The surface covered by this antibody Fv lies on an archaeal lipoate–protein ligase. It consists of a strand near the N-terminus, the face of the neighbouring strands, and the end of a C-terminal helix. Nothing here was measured: both the structures and the effects of substitutions are computed predictions.

Target sequence: MRTITHVYKPKDGKMIRVILALDNGKISKVVFAGDFFIDPPEKIKELENTLNGKGIEEALHLIETLLGEKVNLIGCSIEDFKKALHEAYTKSRA

Starting Fv: VH: EVQLVESGGGLVQPGGSLRLSCAASGFSISDGEIHWVRQAPGKGLEWVAYIRLKIDLIDYADSVKGRFTISADTSKNTAYLQMNSLRAEDTAVYYCARNVFPFGSGTVPGFDYWGQGTLVTVSS VL: DIQMTQSPSSLSASVGDRVTITCRASQDVEDMLAWYQQKPGKAPKLLIYSADNLQSGVPSRFSGSGSGTDFTLTISSLQPEDFATYYCQQLSITPFTFGQGTKVEIK

Here is the predicted structure of the unmutated complex.
Amino acid sequence: MRTITHVYKPKDGKMIRVILALDNGKISKVVFAGDFFIDPPEKIKELENTLNGKGIEEALHLIETLLGEKVNLIGCSIEDFKKALHEAYTKSRA
Amino acid sequence: EVQLVESGGGLVQPGGSLRLSCAASGFSISDGEIHWVRQAPGKGLEWVAYIRLKIDLIDYADSVKGRFTISADTSKNTAYLQMNSLRAEDTAVYYCARNVFPFGSGTVPGFDYWGQGTLVTVSS
Amino acid sequence: DIQMTQSPSSLSASVGDRVTITCRASQDVEDMLAWYQQKPGKAPKLLIYSADNLQSGVPSRFSGSGSGTDFTLTISSLQPEDFATYYCQQLSITPFTFGQGTKVEIK
Repeated sequence: MRTITHVYKPKDGKMIRVILALDNGKISKVVFAGDFFIDPPEKIKELENTLNGKGIEEALHLIETLLGEKVNLIGCSIEDFKKALHEAYTKSRA
Repeated sequence: EVQLVESGGGLVQPGGSLRLSCAASGFSISDGEIHWVRQAPGKGLEWVAYIRLKIDLIDYADSVKGRFTISADTSKNTAYLQMNSLRAEDTAVYYCARNVFPFGSGTVPGFDYWGQGTLVTVSS
Repeated sequence: DIQMTQSPSSLSASVGDRVTITCRASQDVEDMLAWYQQKPGKAPKLLIYSADNLQSGVPSRFSGSGSGTDFTLTISSLQPEDFATYYCQQLSITPFTFGQGTKVEIK
């Protein structure tokens, strides 16, 4: 298992910190932190829990699905979350 | 005053077991990370394991995976390192260290408090 | 694992000298780098966190710089109490590896 901390700074938004733990290429734990707002606030924990056990391609798709409707994001976009996770994943494979 | 005190070191035969304790005071071990770092005699520092209780995050160096287990007892504000199947190369001074940054932070940049260390000697 | 390589492995300098120690990571660690001082028989002491932030209580003659893969610890005017071994550590990816250390001796 390998645990990565990565900071993604979007061009026009708040920074996103990702703690990513991988086991055999699948997510065993992920935490998104930063000064962004997400409404409803429980959605971030729901996303984090949903990504457990997923590979990167499925995880990127799930971010779109889970944040794409009935969610208000302030300070970051869905693409920012996807890029933050993908960069953390890429960093783990270097 | 923040303080960490290691205990439980000693002389043990190869293949034996030992449990180290890291008693914390001046802060709650639930509010940060506890790390174990070891230093073999005359050698550099080697990171061993950590625990971040709030998110149940535990990880180990490859050299100790499967043999060492980190745990904590919040009621005693104490972290533990259970060391099984000990080898001569595990001989070292073992330190526990704190890494505390705000809740919700993904990054904690350094170990600001260390214990005095406890010596583990693995020898026949 | 990320390999942290310090340079030099040892040095001798006089009181008042400017001392520079470098640390190179085998891959990008952003600013997730700490510097420690360790004196014989003692636990390490945090000097610098996040590459360039001075820890509380550390003398201002110590400073850090760098990001990504190349980092520097500078002691602007070496004092007799600065005789020690210095370690860098990356905190980006487990295992959170240390450099091999740099021993600073006072002439």

Binder residues are marked HC (heavy chain) or LC (light chain) and numbered sequentially along each chain. Unmarked residues belong to the target.

At the start, LC Ser92 and LC Thr94 in CDR-L3 pair backbone to backbone with Thr5 and Thr3, much as strands do in a sheet. CDR-L1 lies against His6, while CDR-H2 reaches Thr3, Lys29 and Val31. Each design is built on the current lead, initially this Fv, and compared with it.

## Design 1: CDR-H1, H3 and L1

HC Ile34Met + HC Val108Asn + LC Glu30Gln is predicted to strengthen binding. In CDR-L1, the amide of LC Gln30 keeps the glutamate's hydrogen bonds to His6 and the Val7 backbone, but gives up the salt bridge to Lys91. In CDR-H3, HC Asn108 hydrogen-bonds to Thr5, which valine's side chain cannot do. HC position 34 makes no steady contact either way. The credit cannot be divided here, and all three substitutions enter the current lead.

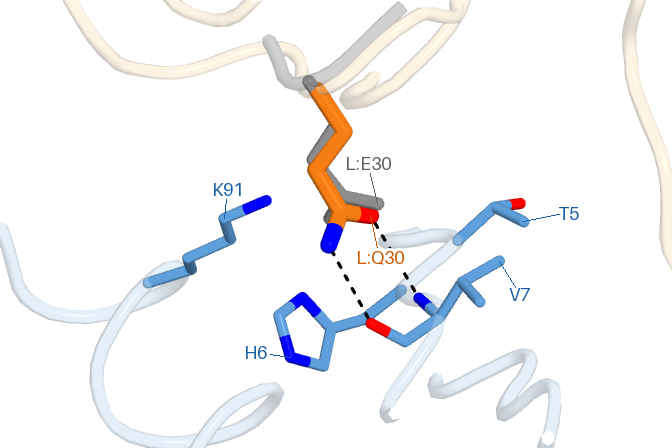
LC Glu30Gln near Thr5, His6, Val7 and Lys91, with the old side chain gray, the new one orange and the target blue. In every panel, a dashed line is a polar contact in that particular model; the discussion ignores those that don't recur across predictions.

## Design 2: CDR-H2

HC Tyr50Gly + HC Arg52Tyr + HC Asp59Gly leaves predicted affinity about the same. Marginal contacts of HC Tyr50 with Thr3 and HC Arg52 with Ile19 disappear, as does the hydrogen bond from HC Asp59 to Thr3. Meanwhile, HC Leu57 settles against Thr3 and Ala21, and HC Phe103 against Val31. This packing may offset the losses. The current lead stays.

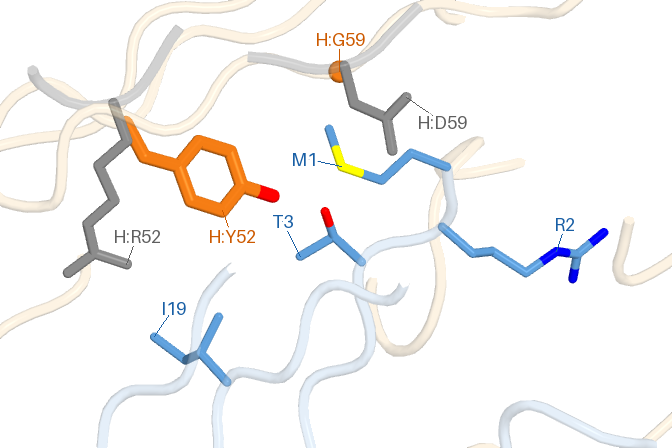
HC Asp59Gly and HC Arg52Tyr, shown with Met1, Arg2, Thr3 and Ile19.

## Design 3: CDR-H2 and H3

For HC Ile55Phe + HC Ile58Tyr + HC Thr107Asp, the predicted effect is negative. HC Ile55 rests on Ile19 and Val31 and makes a backbone hydrogen bond to Lys29, whereas phenylalanine retains only Val31. A flat ring may fit this aliphatic patch less well, although the substitution is not isolated. HC Tyr58 gains packing on Met1, and HC Asp107, like the threonine, only grazes Arg17. None is kept.

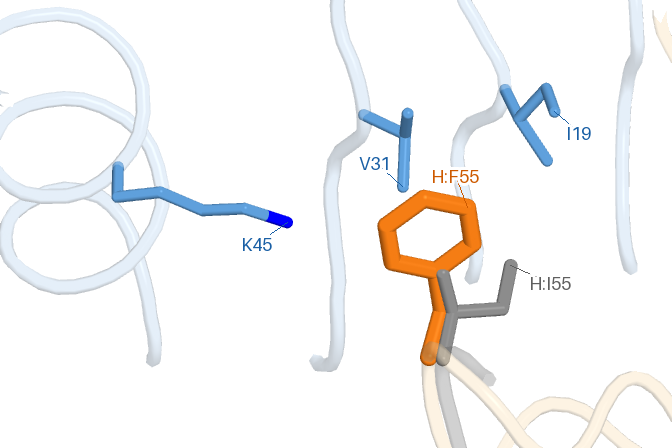
HC Ile55Phe beside Ile19 and Val31.

## Design 4: CDR-H3, L1 and L3

HC Asn108Tyr + LC Gln30Gly + LC Ser92Tyr is expected to reduce affinity sharply. No reliable complex emerges, so only the old contacts can guide us. All three residues hydrogen-bond to the stretch from Thr5 to Val7. Glycine removes the side chain that meets His6, and the tyrosines may crowd the strand. The set is discarded.

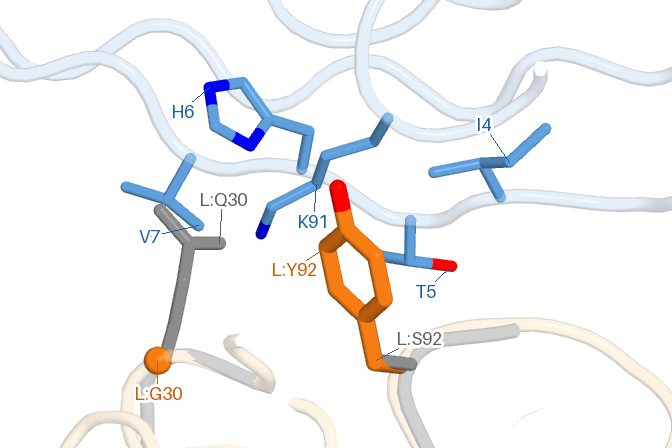
LC Ser92Tyr and LC Gln30Gly laid onto the earlier pose, near Thr5, His6, Val7 and Lys91.

## Design 5: CDR-H2, H3 and L1

With HC Lys54Arg + HC Gly106Glu + LC Gln30Glu, predicted binding weakens greatly, and the Fv has no dependable placement. In the current lead, HC Lys54 has no steady contact and HC Gly106 just brushes Arg17. LC Gln30, which meets His6 and Val7, is the natural suspect, but this design alone cannot settle the matter. Nothing is retained.

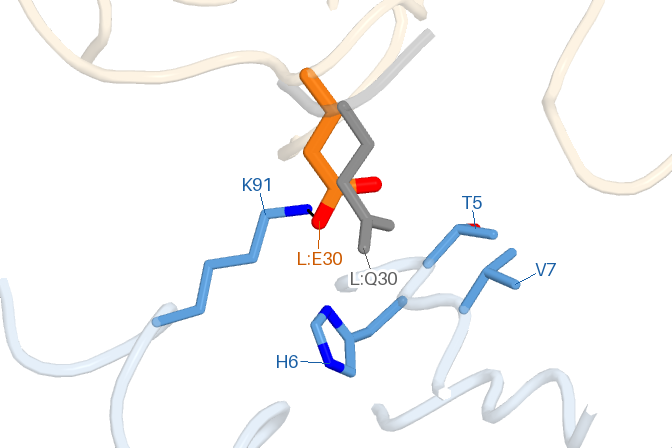
LC Gln30Glu with Thr5, His6, Val7 and Lys91.

## Design 6: CDR-L1

LC Met32Ala is predicted to weaken binding. Methionine's long, flexible side chain lies across Thr5 and His6, and alanine is too short to reach them. Hydrogen bonds from HC Asn108 to Thr5 and LC Gln27 to the Lys91 backbone also vanish. Since only one residue changes, we can infer that nonpolar cover over this strand is useful. Methionine stays.

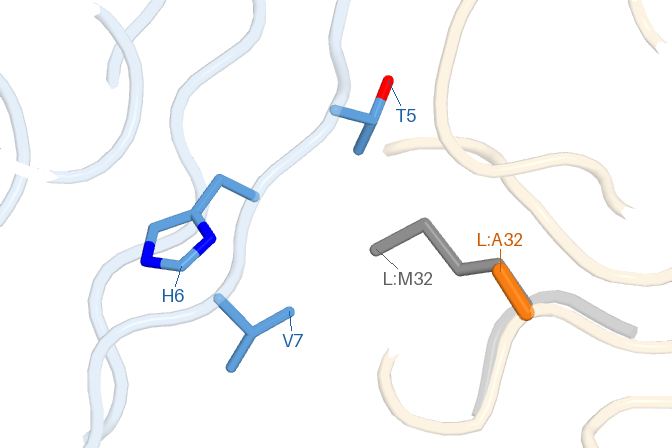
LC Met32Ala opposite Thr5, His6 and Val7.

## Design 7: CDR-H2, H3 and L3

The predicted effect of HC Ile55Val + HC Gly106Pro + LC Thr94Pro is strongly negative, with no trustworthy pose. Proline lacks a backbone NH, so at LC position 94 it could break the pairing with Thr3. The other proline restricts CDR-H3 near Arg17, and valine offers less surface to Ile19 and Val31. Any of these could contribute, and all are dropped.

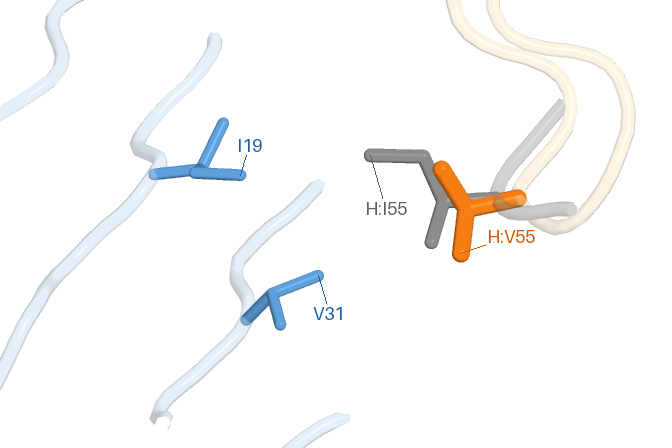
HC Ile55Val laid onto the earlier pose, beside Ile19 and Val31.

## Design 8: CDR-H2 and L3

HC Leu57Val + LC Ile93Val + LC Thr94Arg is expected to lower affinity severely. The position of the Fv is again uncertain. The valines shorten side chains that lightly meet Thr3, Ile19 and Ala21 (HC Leu57) or pack against Arg2 and Ile4 (LC Ile93). Arginine replaces a threonine bonded to the Thr3 backbone and may bring unwelcome bulk and positive charge near Arg2. The current lead is unchanged.

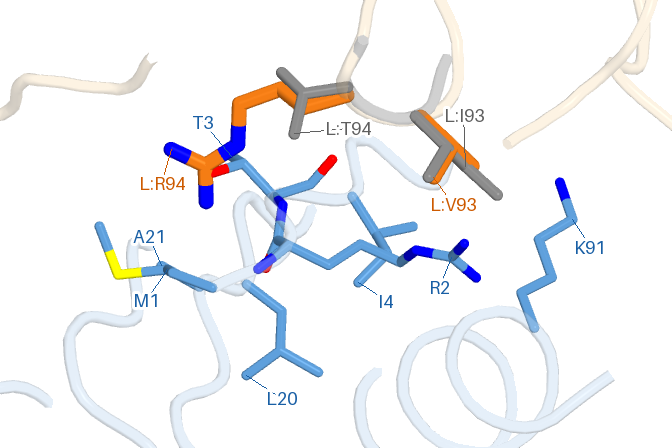
LC Ile93Val and LC Thr94Arg laid onto the earlier pose, near Arg2, Thr3, Ile4 and Lys91.

## Design 9: CDR-L1

LC Gln30Glu on its own is predicted to weaken binding greatly. With no credible complex, this reversion is sufficient to account for design 5. Yet the starting Fv has the same glutamate, bonded to His6, Val7 and Lys91, so the contacts do not explain the result. The preference for glutamine may depend on the HC substitutions from design 1. Glutamine remains.

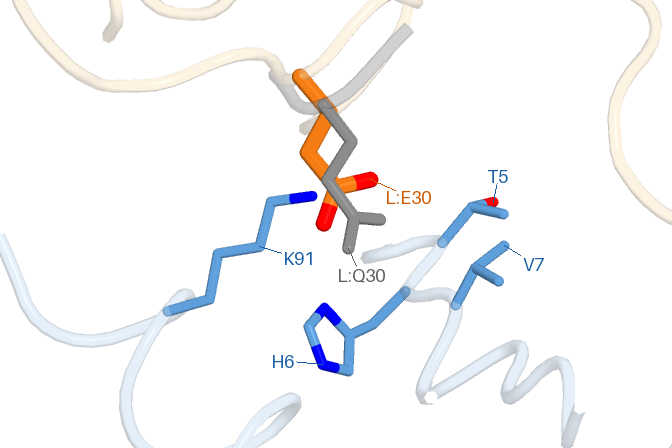
The single substitution LC Gln30Glu, near Thr5, His6, Val7 and Lys91.

## Design 10: CDR-H2, L1 and L3

HC Asp59Tyr + LC Gln30Ile + LC Ser92His has a large negative predicted effect and yields no reliable pose. Isoleucine cannot reproduce glutamine's side-chain hydrogen bonding near His6 and Val7. The other substitutions put rings where smaller residues bond to Thr3 and Thr5. LC position 30 is a plausible cause, though not isolated here. The design is set aside.

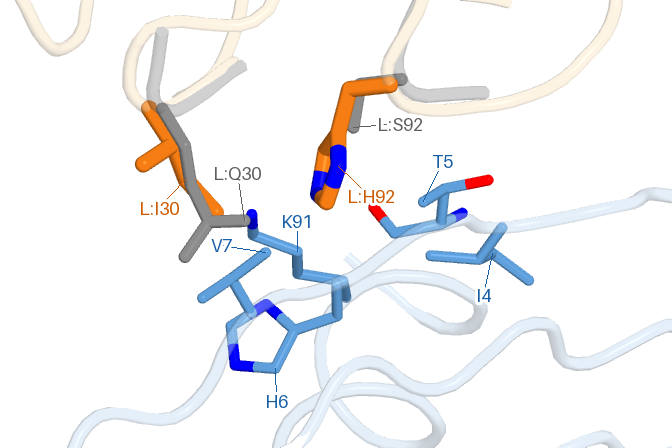
LC Gln30Ile and LC Ser92His laid onto the earlier pose, near Thr5, His6, Val7 and Lys91.

## Design 11: CDR-H3, L1 and L2

HC Gly106Glu + LC Gln30Glu + LC Asp52Ser is expected to reduce affinity markedly, again without a dependable complex. LC Asp52 has no steady contact to lose, and HC Gly106 hardly meets Arg17. Because LC Gln30Glu does this much alone, we learn only that its companions do not rescue it. None carries forward.

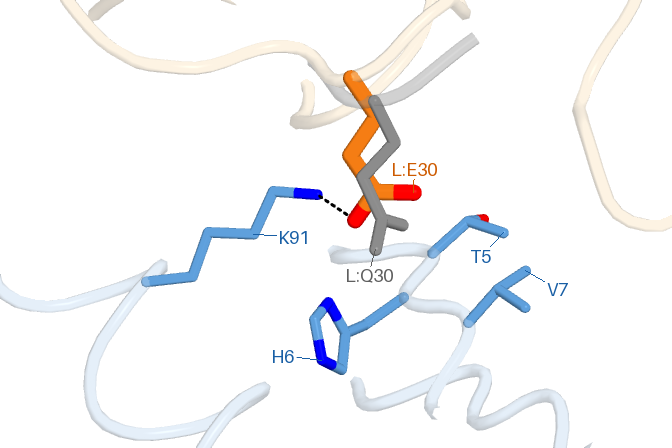
LC Gln30Glu and the nearby Thr5, His6, Val7 and Lys91.

## Design 12: CDR-H2 and L3

For HC Ile55Asn + HC Leu57Phe + LC Ser92His, the predicted effect is roughly neutral. LC His92 preserves the Thr5 backbone pairing, packs against Ile4, His6 and Lys91, and hydrogen-bonds to Lys91, so this site can accept a ring. HC Phe57 spreads across the sheet from Thr3 to Val31. Polar HC Asn55 keeps Val31 but loses Ile19 and the bond to Lys29, perhaps cancelling those gains. The current lead holds.

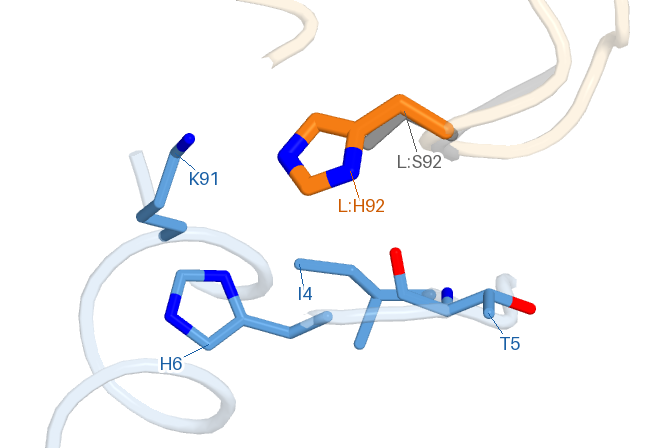
LC Ser92His among Ile4, Thr5, His6 and Lys91.

## Design 13: CDR-H3

HC Gly104Tyr makes little difference to predicted binding. The ring reaches Ala33, where glycine has no steady contact, and HC Thr107 gains a backbone hydrogen bond to Arg17. However, the bonds from HC Asn108 to Thr5 and LC Gln27 to Lys91 are lost, suggesting an even trade. The substitution is not adopted here.

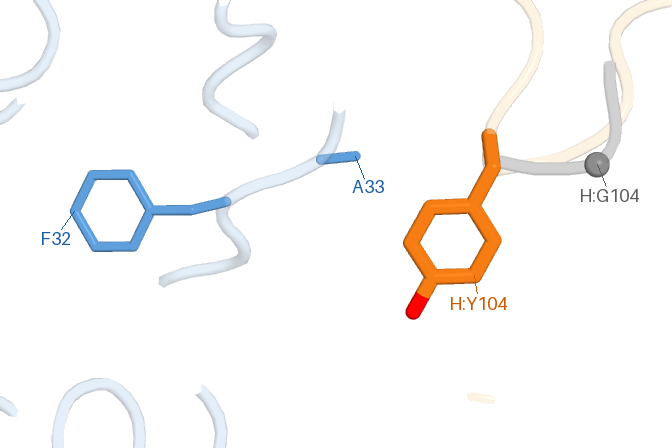
HC Gly104Tyr next to Phe32 and Ala33.

## Design 14: CDR-H3 and L3

HC Phe103Leu + HC Gly106Glu + LC Ser92Met is expected to enhance affinity. LC Met92 maintains the Thr5 pairing and adds packing on Ile4, His6 and Lys91, plausibly because a flexible chain can fill the space between strand and helix. HC Glu106 lies against Arg17 and makes a backbone hydrogen bond to it, where glycine made only a glancing contact. HC position 103 has no steady contact before or after, while LC Asp28 gains a salt bridge to Lys91. The three are adopted together as the current lead.

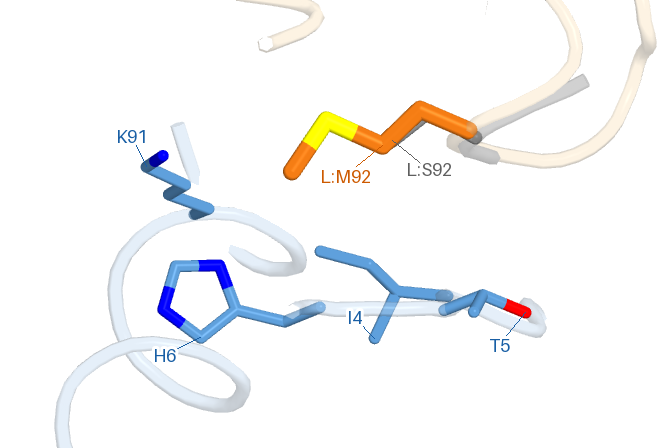
LC Ser92Met among Ile4, Thr5, His6 and Lys91.

## Design 15: CDR-H1 and H3

For HC Ile29Val + HC Pro102Asp + HC Gly104Tyr, the predicted effect is positive. HC Tyr104 covers Ala33 and Gly34, small residues that leave room for a ring. HC positions 29 and 102 make no steady contact in either form. HC Leu103 now packs on Ile19 and bonds through its backbone to Arg17, contacts that HC Ile55 and HC Glu106 respectively lose. Since the tyrosine alone was neutral earlier, the gain may involve a reshaped loop, perhaps freed by removing proline. All three carry forward.

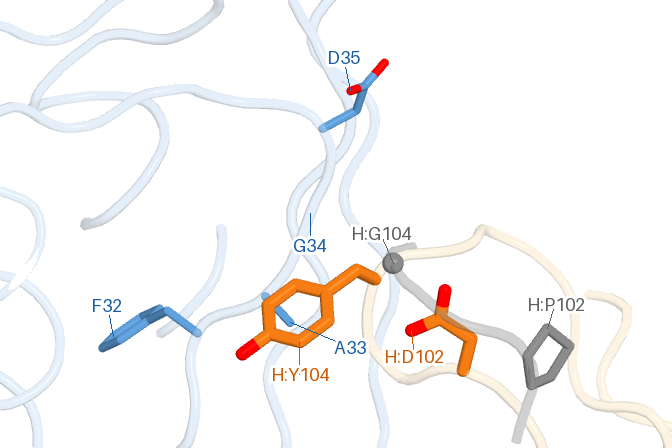
HC Gly104Tyr and HC Pro102Asp, shown with Phe32, Ala33, Gly34 and Asp35.

## Design 16: CDR-H2

HC Arg52Asp is predicted to strengthen binding. Neither residue makes steady contact with the target, though nearby HC Ile55 regains its packing on Ile19. The effect is presumably indirect: a shorter, acidic side chain might let the loop settle, or suit a surface bearing Arg17 and Lys29. Aspartate joins the current lead.

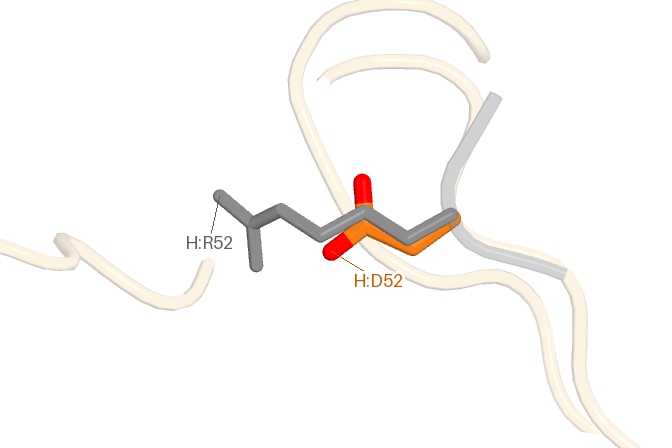
HC Arg52Asp, with no target residue close enough to be drawn.

## Design 17: CDR-L3

LC Ile93Leu is expected to enhance affinity. Leucine keeps the packing on Arg2 and Ile4 and also reaches the target's Ser92 in the helix. Its branch lies farther from the backbone than isoleucine's, which may account for the better fit. The substitution is kept.

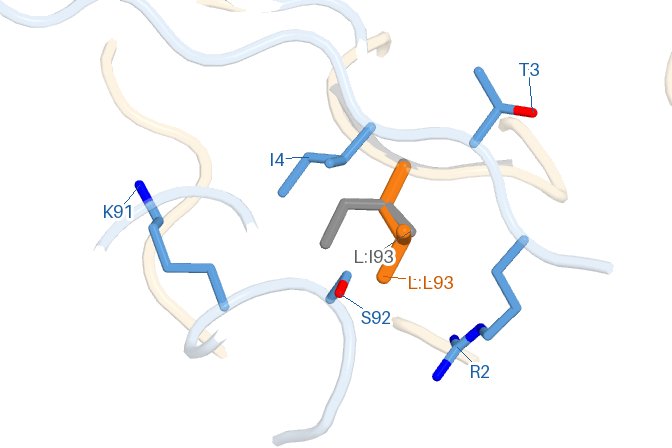
LC Ile93Leu with the target's Arg2, Ile4, Lys91 and Ser92.

## What the target asks of a binder

Design 17 is the best overall, with a confidently modelled interface and much stronger predicted binding than the starting Fv.

Final Fv: VH: EVQLVESGGGLVQPGGSLRLSCAASGFSVSDGEMHWVRQAPGKGLEWVAYIDLKIDLIDYADSVKGRFTISADTSKNTAYLQMNSLRAEDTAVYYCARNVFDLYSETNPGFDYWGQGTLVTVSS VL: DIQMTQSPSSLSASVGDRVTITCRASQDVQDMLAWYQQKPGKAPKLLIYSADNLQSGVPSRFSGSGSGTDFTLTISSLQPEDFATYYCQQLMLTPFTFGQGTKVEIK

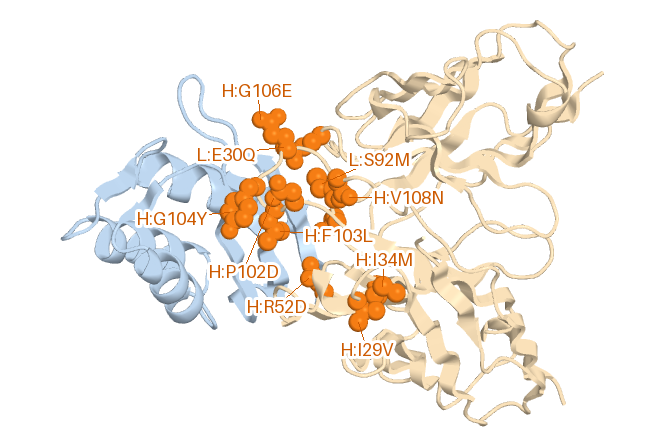
The final complex, with the target pale blue, the binder pale orange and side chains that differ from the start as orange spheres.

The predictions favor a CDR-L3 that pairs with the backbone of Thr3 and Thr5 through LC Thr94 and LC Met92. Around that pairing, they favor nonpolar side chains long enough to cover the strand and reach the helix: LC Met32 over Thr5 to Val7, and LC Met92 and LC Leu93 against Ile4. LC position 30 does best with a neutral amide bonded to the Val7 backbone.

On the sheet, the favored design places aliphatic HC Ile55 over Ile19 and Val31, and HC Tyr104 over Ala33 and Gly34, while the CDR-H3 backbone hydrogen-bonds to Arg17. Acidic residues meet the target's basic ones, with HC Glu106 at Lys9, LC Asp28 at Lys91 and LC Asp1 at Arg2. Aspartate is also preferred to arginine at HC position 52, without direct contact.

The clearest things to avoid are restoring glutamate at LC position 30 and trimming LC Met32 to alanine. The predictions also caution against proline or arginine at LC position 94 and phenylalanine at HC position 55, although these appear only alongside other substitutions.